Side-chain swaps in a nanobody against an IclR-like helix-turn-helix protein

A helical glutamine, offering both an amide for hydrogen bonds and a short carbon stem for packing, stood out at the site studied on this IclR-like helix-turn-helix domain-containing protein from Pseudomonadota. The site also included aliphatic side chains and several arginines, and the binder was a 117-residue nanobody. All structures and binding effects described here were predicted by computation, and none was measured.

Target sequence: MRAVARGDRQPGALPAAPLLAALSREALDLLGVILRDRPTSVSELVALSGRAQPNVSRSLQSLAGHGLVRLVRQGREIRPQAMVSVLRVDLATGTYEVTPAPDAAA

Starting nanobody: EVQLVESGGGLVQPGRSLTLSCAASGFTFDLFVMGWYRQAPGKQRELVAAIDDEDTDYADSVKGRFTISRDNAKNSIYLQMNSLRPEDTALYYCAATLLGLGDPDYWGQGTQVTVSS

The predicted pose of the binder on its target:
């Protein structure tokens, strides 16, 4: 009896395995800083995170590659824009869904 | 995965020319300041040339002799080195710095340039 139609996979759900394999704890922590502190530039983000610059840059490229952050060039600076505030992973279906971040409409 | 792959190094006589190339992949190329650095034996790595769009910067020791250029369609930068001198002998590295940051985020493996008689 079941299953697929009964909350197994929702429309718009995405395969979770590629995301989970690609995202590190460091990248997710960095996204949290972007959501909470709303830095206006990547240089400010580096300062807020307290992390080495190459690690921040790597995390941002990973987040951007999965659509979780958008990097917006503003003159000689880049503004990190969070696109997602919540990731929900459904282990029974192997999928995830996202909730848009407040800044995503900009 | 980010990769920067340099090529074009070699042994040349003083006064001759070389062109170095760097092919980049794994990142959003137009968001990075690209550059060439060099390290001679026993010395610290130093900036040779950097490029953002068409804005360029050069070390004083190479100004007028070296030209950096960028081809965003090929995700590549180049260094045209004219009037080479023995003091230009070094391992030359391609590097990428995310715009607005101070130090390179990514480095290539380097290509050797040797200028000698």
């Amino acid at each position: 009896m079941r299953a697929v139609a009964r909350g197994d996979r929702q429309p718009g759900a995405l395969p979770a395995a590629p995301l989970l394999a690609a995202l590190s704890r460091e990248a997710l922590d960095l996204l949290g800083v972007i959501l909470r502190d709303r830095p206006t530039s990547v240089s400010e983000l580096v300062a807020l995170s307290g992390r080495a610059q190459p690690n921040v840059s790597r995390s941002l490229q990973s987040l951007a590659g999965h659509g979780l952050v958008r990097l917006v060039r503003q003159g000689r600076e880049i503004r990190p824009q969070a696109m997602v505030s919540v990731l929900r992973v459904d282990l029974a279906t192997g999928t995830y869904e996202v909730t848009p971040a407040p800044d995503a409409a900009a | 995965e980010v990769q920067l792959v340099e090529s074009g190094g070699g042994l040349v006589q003083p006064g001759r020319s070389l062109t170095l190339s760097c092919a980049a992949s794994g990142f959003t190329f137009d968001l990075f300041v690209m550059g060439w650095y060099r390290q001679a034996p026993g010395k610290q790595r130093e900036l040779v040339a950097a490029i953002d769009d068409e804005d360029t910067d050069y070390a004083d020791s190479v100004k007028g002799r070296f030209t950096i250029s960028r081809d965003n369609a090929k995700n590549s930068i180049y260094l045209q080195m004219n009037s080479l001198r023995p003091e230009d002998t070094a391992l030359y590295y391609c590097a990428a710095t995310l715009l607005g940051l101070g130090d390179p985020d990514y480095w290539g493996q380097g290509t050797q340039v040797t200028v000698s008689s």

Residues were numbered sequentially along each chain, without an antibody numbering scheme. In the starting model, the nanobody's CDR1 met target Gln61, Leu71 and Ile78, and its CDR2 aspartates formed salt bridges with target Arg73 and Arg76. CDR3 reached from target Ile78 and Val42 to the glutamine, Gln53. Every swap was in the nanobody, and each step began from the best design so far.

Step 1 made p.Asp30Glu in CDR1, where the aspartate only grazed target Arg73. Predicted binding was essentially unchanged, and the starting design was retained. The glutamate grazed Arg73 too, suggesting that a longer reach for the same charge added little.

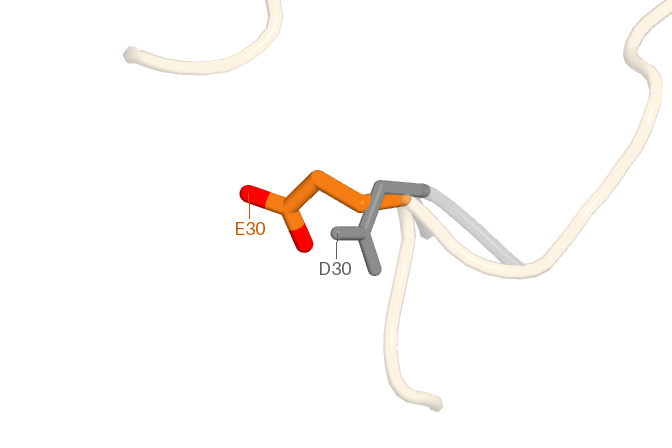
Close-up of p.Asp30Glu, with the old side chain gray and the new one orange; target residues, blue in such views, were too distant to be drawn. Dashes in these pictures mark polar contacts in a single prediction; a bond that most other predictions lack is treated as absent in the text.

Step 2 combined p.Leu99Trp and p.Leu101Asn in CDR3. Leu99 had rested against target Arg73, Arg76 and Ile78, and Leu101 against target Val42, Ser43, Val46 and Gln53. The pair was predicted to weaken binding greatly. The variant could not be placed reliably on the target; the bulky indole may have crowded its site, or the asparagine may have left the valines poorly covered.

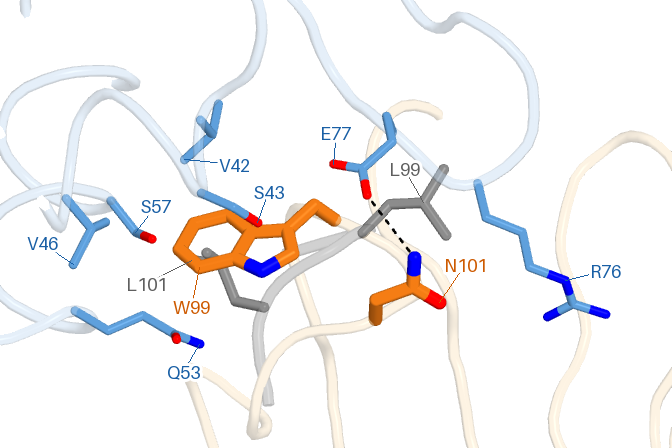
The swaps p.Leu99Trp and p.Leu101Asn, with target Val42, Val46, Gln53 and Arg76.

Step 3 changed the same leucines through p.Leu99Gln and p.Leu101Gln, and added p.Gly102Ser at a glycine that brushed target Gln53. This variant was predicted to bind more weakly. Its contacts were uncertain, although burying polar amides where leucines had packed was a plausible cost.

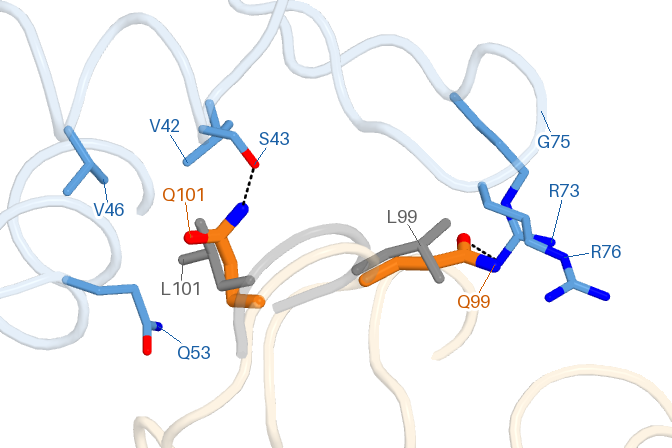
The swaps p.Leu101Gln and p.Leu99Gln, with target Val42, Val46, Gln53, Arg73 and Arg76.

Step 4 brought together p.Asp30Ile, p.Leu99Asp and p.Asp103Tyr. Asp30 had lain at the edge of target Arg73, Leu99 against target Arg73, Arg76 and Ile78, and the Asp103 backbone had hydrogen-bonded to target Gln53. Binding was predicted to weaken sharply, and no dependable arrangement emerged. A carboxylate beside target Ile78 may have been costly despite the nearby arginines, but the swaps were not separated.

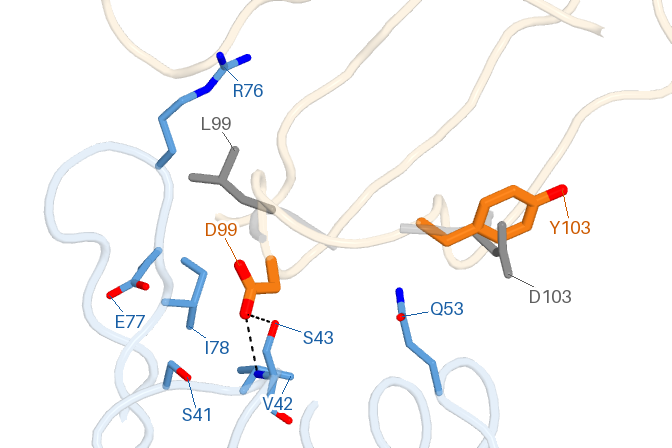
The swaps p.Leu99Asp and p.Asp103Tyr, with target Val42, Gln53, Arg76, Glu77 and Ile78.

In step 5, p.Leu98Trp replaced a leucine packed against target Val42 and Ile78, while p.Tyr106Trp replaced a tyrosine that skimmed target Ser57, Arg58 and Gln61. The design was predicted to bind far more weakly. Its position on the target was unresolved, possibly because the space around Leu98 could not hold an indole.

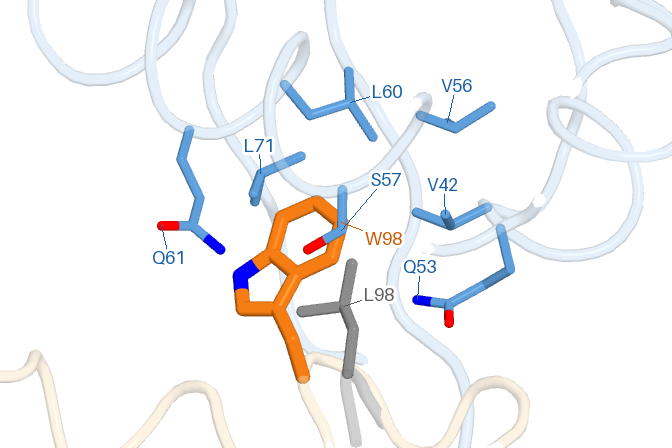
The swap p.Leu98Trp, with target Val42, Gln53, Ser57, Leu60 and Leu71.

Step 6 paired p.Asp30Ser with p.Gly102Thr, at residues in only marginal contact with target Arg73 and Gln53, respectively. The swaps were predicted to strengthen binding, and both were carried forward. Ser30 made a backbone hydrogen bond to Arg73, whereas Thr102 remained marginal. The serine may have let CDR1 settle closer, and threonine may have restrained a loop left flexible by glycine, but neither was tested alone.

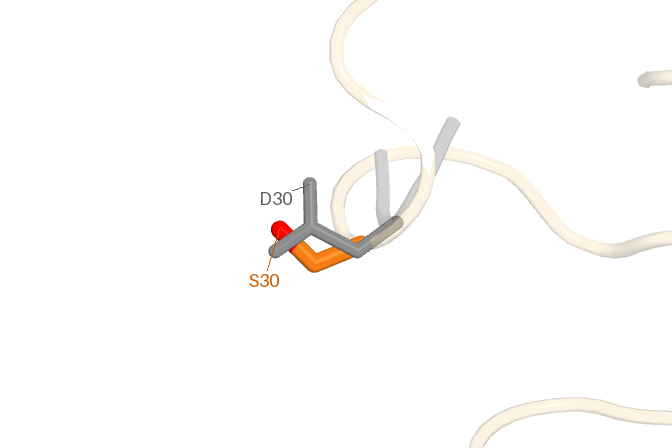
The swap p.Asp30Ser, with no target residue near enough to be drawn.

Step 7 introduced p.Leu31Glu and p.Asp103Leu. Leu31 had covered target Leu71 and Ile78, and Asp103 had bonded through its backbone to target Gln53. The variant was predicted to bind more weakly than the best design so far. Both new residues kept those contacts, and nanobody Leu99 gained packing with target Glu77, so no lost contact explained the result. Holding a charged glutamate against aliphatic side chains was one likely penalty.

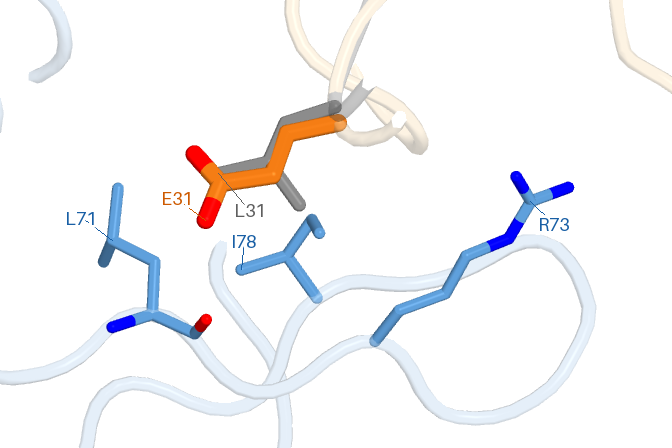
The swap p.Leu31Glu, with target Leu71, Arg73 and Ile78.

Step 8 tested p.Leu101His with p.Asp103Gln. Leu101 now sat against target Val42, Ser43 and Gln53, with the Asp103 backbone still bonded to that glutamine. A large weakening of binding was predicted. No trustworthy contacts could be assigned, but a flat, polar imidazole may have been a poor substitute for leucine beside the valine.

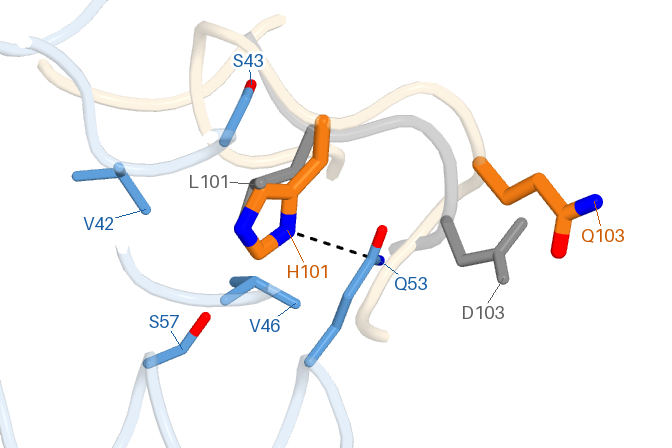
The swaps p.Leu101His and p.Asp103Gln, with target Val42, Ser43, Val46 and Gln53.

Step 9 made p.Leu101Tyr alone, at the same contact with target Val42, Ser43 and Gln53. It was predicted to weaken binding severely and left the complex poorly defined. This isolated position 101 as sensitive, and suggested that leucine's branched aliphatic shape fitted where a long aromatic side chain did not.

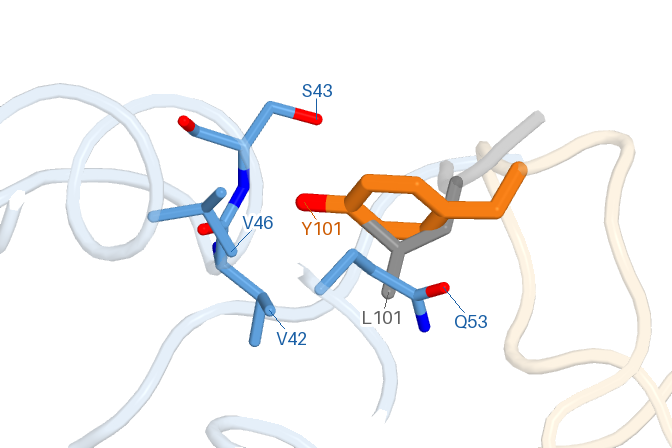
The swap p.Leu101Tyr, with target Val42, Ser43, Val46 and Gln53.

Step 10 joined p.Leu98Trp to p.Leu99Gln. Both leucines had leaned on target Ile78, and Leu99 on target Arg73 as well. The variant was predicted to bind much more weakly, with no reliable placement. Extra bulk and extra polarity around Ile78 were both possible causes.

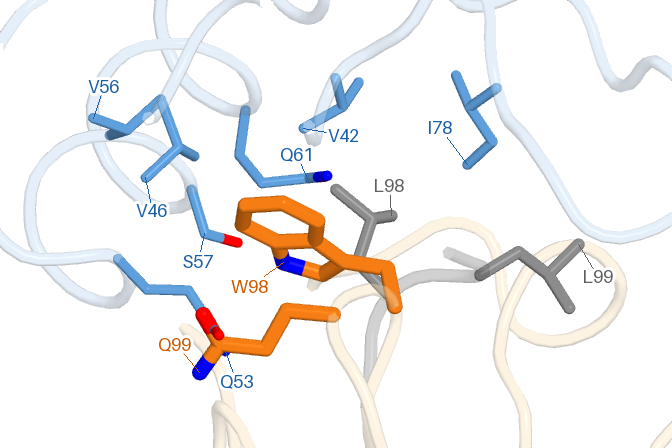
The swaps p.Leu98Trp and p.Leu99Gln overlaid on the earlier design's pose, with target Val42, Ser57 and Ile78.

Step 11 comprised p.Phe32Glu, p.Leu99Glu and p.Leu101Gln. Phe32 had contacted target Gln61; Leu99, target Arg73 and Ile78; and Leu101, target Val42, Ser43 and Gln53. Together they were predicted to weaken binding markedly. The interface could not be modelled with confidence, perhaps because so much nonpolar surface was removed at once.

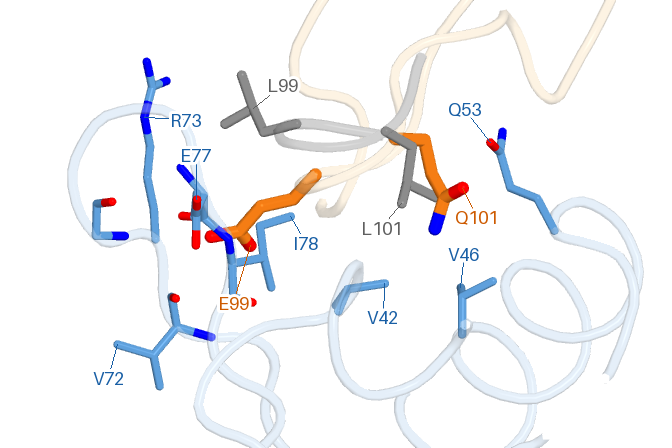
The swaps p.Leu101Gln and p.Leu99Glu overlaid on the earlier design's pose, with target Val42, Gln53, Arg73 and Ile78.

Step 12 applied p.Leu98Val and p.Leu99Phe to the leucines on target Ile78, and p.Asp105Arg to an aspartate that packed against and hydrogen-bonded to target Ser57. This design was predicted to bind far more weakly, and its contacts were indeterminate. Either the reshaped hydrophobic pair or a positive charge near target Arg58 could have been responsible.

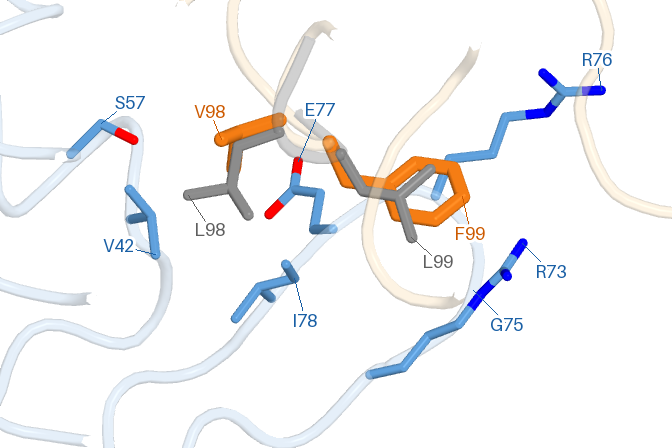
The swaps p.Leu99Phe and p.Leu98Val overlaid on the earlier design's pose, with target Val42, Arg73, Arg76 and Ile78.

Step 13 made p.Leu99Ala, where the leucine lay against target Arg73 and Ile78. The variant was predicted to bind more tightly and became the best design so far. Alanine kept the same partners with only a methyl group, implying that leucine's extra bulk was unnecessary and may have held the loop away. The larger or more polar residues tried here earlier fitted that reading, although each had come with other swaps.

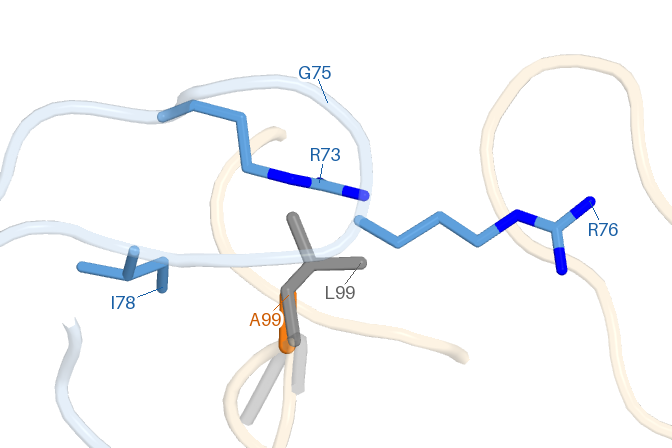
The swap p.Leu99Ala, with target Arg73, Gly75, Arg76 and Ile78.

Step 14 combined p.Leu31Tyr and p.Thr102Asn. Leu31 had packed against target Leu71 and Ile78, and Thr102 by now made a backbone hydrogen bond to target Gln53. The swaps were predicted to weaken binding. Tyr31 kept the packing and hydrogen-bonded to the Leu71 backbone, and nanobody Leu98 gained target Val42. However, Asn102 scarcely reached Gln53, and nanobody Tyr106 lost its hydrogen bond and packing with target Gln61. These losses apparently outweighed the gains.

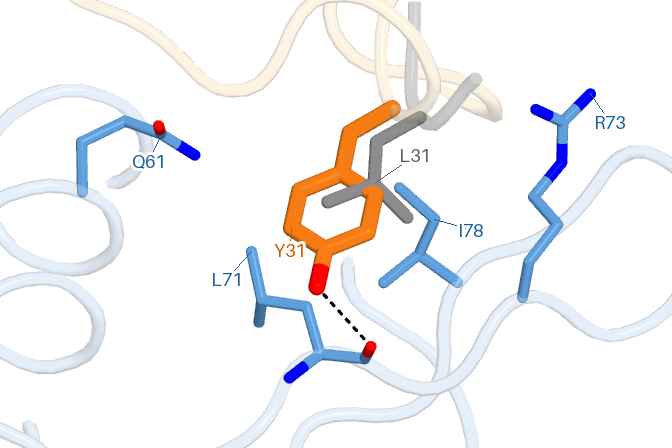
The swap p.Leu31Tyr, with target Gln61, Leu71, Arg73 and Ile78.

Step 15 tried p.Asp103Phe and p.Asp105Glu, at aspartates hydrogen-bonded to target Gln53 (through the nanobody backbone) and Ser57, respectively. The design was predicted to bind more weakly. Both bonds survived and Glu105 added packing against Ser57, so the contacts did not account for the decline.

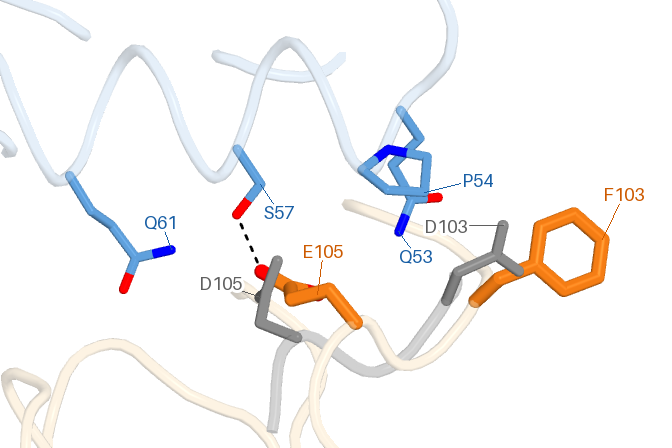
The swaps p.Asp105Glu and p.Asp103Phe, with target Gln53, Pro54, Ser57 and Gln61.

Step 16 coupled p.Asp53Asn, at a CDR2 residue then lacking a stable partner, with p.Leu101Asn, at the leucine on target Val42, Ser43 and Gln53. Binding was predicted to weaken greatly, and no convincing complex formed. Loss of the leucine's packing seemed the likelier cause, since every variant that replaced it had fared poorly.

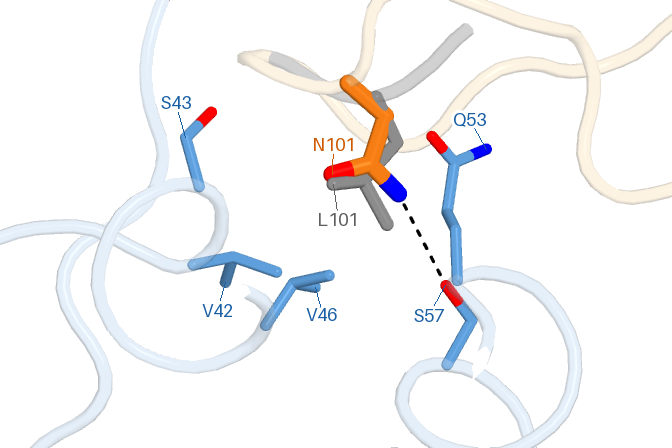
The swap p.Leu101Asn, with target Val42, Ser43, Val46, Gln53 and Ser57.

Step 17 introduced p.Phe32Lys, p.Asp57Asn and p.Asp103Leu. Phe32 had by then only brushed target Gln61 and Arg73, nanobody Asp57 had no persistent contact, and Asp103 had its backbone bond to target Gln53. The set was predicted to strengthen binding, and all three swaps were kept. Leu103 preserved the bond and added packing against target Gln53 and Pro54, while Lys32 grazed target Ser57 and Gln61 and Asn57 remained unengaged. Nanobody Leu31, Leu98 and Leu101 also gained packing with target Arg73, Val42 and Val46, respectively. Leucine plausibly suited the proline ring and glutamine stem, but it could not be credited alone, having also appeared in the rejected variant of step 7.

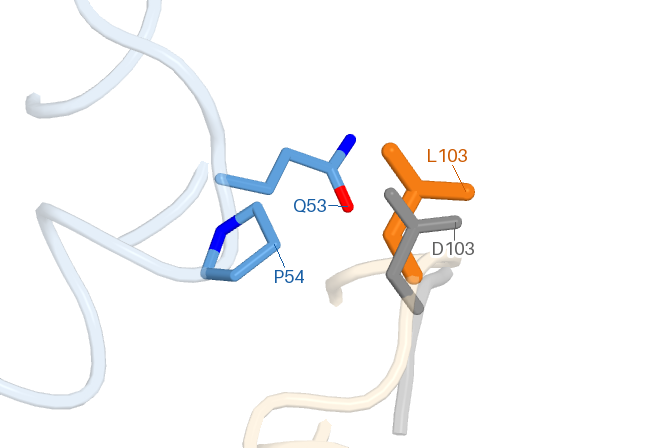
The swap p.Asp103Leu, with target Gln53 and Pro54.

Step 18 made p.Leu103His, at that leucine on target Gln53 and Pro54, together with p.Pro104Phe, at a proline that lightly touched target Pro54. The variant was predicted to bind much more weakly. Its placement was uncertain; histidine may have spoiled the nonpolar packing, or removing the proline may have loosened CDR3.

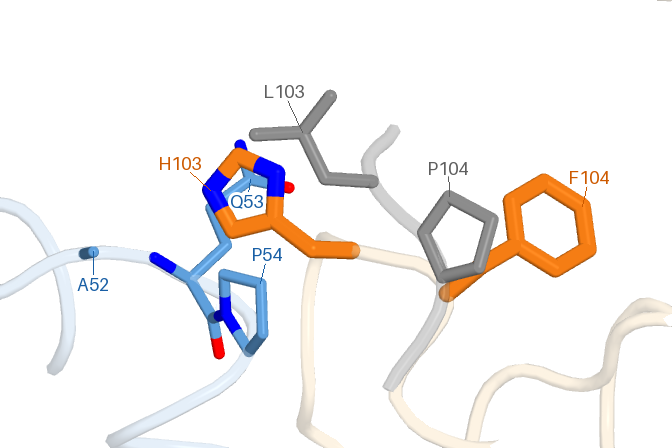
The swaps p.Leu103His and p.Pro104Phe overlaid on the earlier design's pose, with target Ala52, Gln53 and Pro54.

Step 19 tested p.Asp105Lys. The aspartate had packed against target Pro54 and Ser57, hydrogen-bonded to Ser57 and made a backbone hydrogen bond to target Arg58. The swap was predicted to weaken binding sharply, leaving no dependable model of the interface. Lysine probably disrupted the serine bond and put like charges together near Arg58, as arginine may have done in step 12.

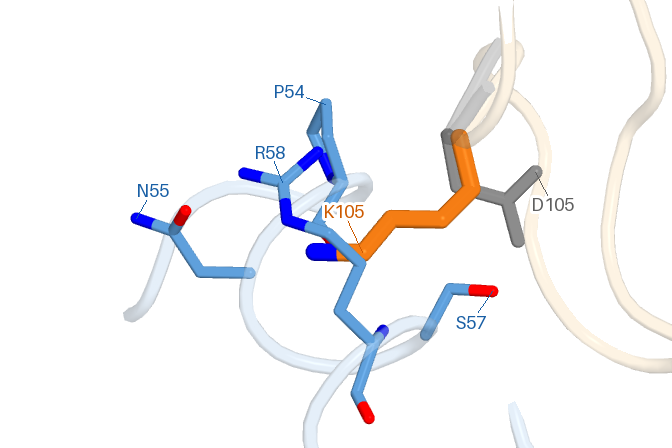
The swap p.Asp105Lys overlaid on the earlier design's pose, with target Pro54, Asn55, Ser57 and Arg58.

The best design overall came from step 17 and carried p.Asp30Ser, p.Phe32Lys, p.Asp57Asn, p.Leu99Ala, p.Gly102Thr and p.Asp103Leu. It was predicted to bind far more tightly than the starting nanobody, although its interface was modelled with only moderate confidence.

Final nanobody: EVQLVESGGGLVQPGRSLTLSCAASGFTFSLKVMGWYRQAPGKQRELVAAIDDEDTNYADSVKGRFTISRDNAKNSIYLQMNSLRPEDTALYYCAATLAGLTLPDYWGQGTQVTVSS

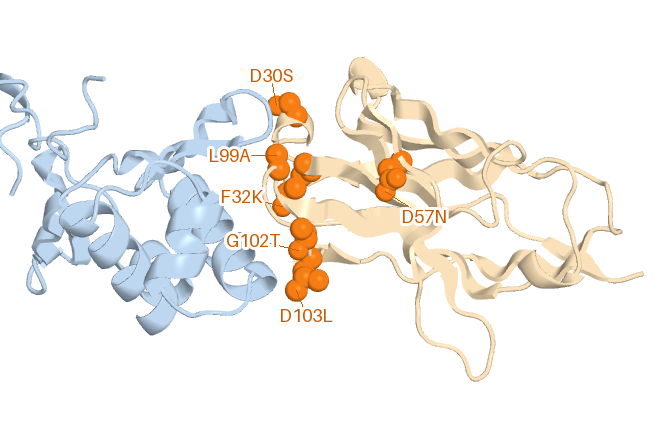
The whole final complex, with the target pale blue, the nanobody pale orange and side chains that differ from the start as orange spheres.

Overall, the predictions favored a binder with aliphatic side chains on the target's nonpolar surface: Leu101 on target Val42 and Val46, Leu98 on target Val42 and Ile78, Leu31 on target Leu71 and Ile78, and, less certainly, Leu103 on target Gln53 and Pro54. Position 99 did best with a small alanine against target Arg73 and Ile78. Polar contacts surrounded this packing. Nanobody Thr102 and the Leu103 backbone bonded to target Gln53, Asp105 to target Ser57, Tyr106 to target Gln61, and the Ser30 backbone to target Arg73. Nanobody Asp52 and Asp55, which were never varied, paired with target Arg73 and Arg76.

The clearest swaps to avoid, each predicted to weaken binding on its own, were tyrosine at nanobody position 101 and lysine at 105. Combined swaps also argued, less directly, against polar residues at 101, bulky or polar residues at 99, tryptophan at 98 and glutamate or tyrosine at 31. The preferred binder kept its central packing compact and nonpolar, with aspartates facing the target's Ser57 and arginines.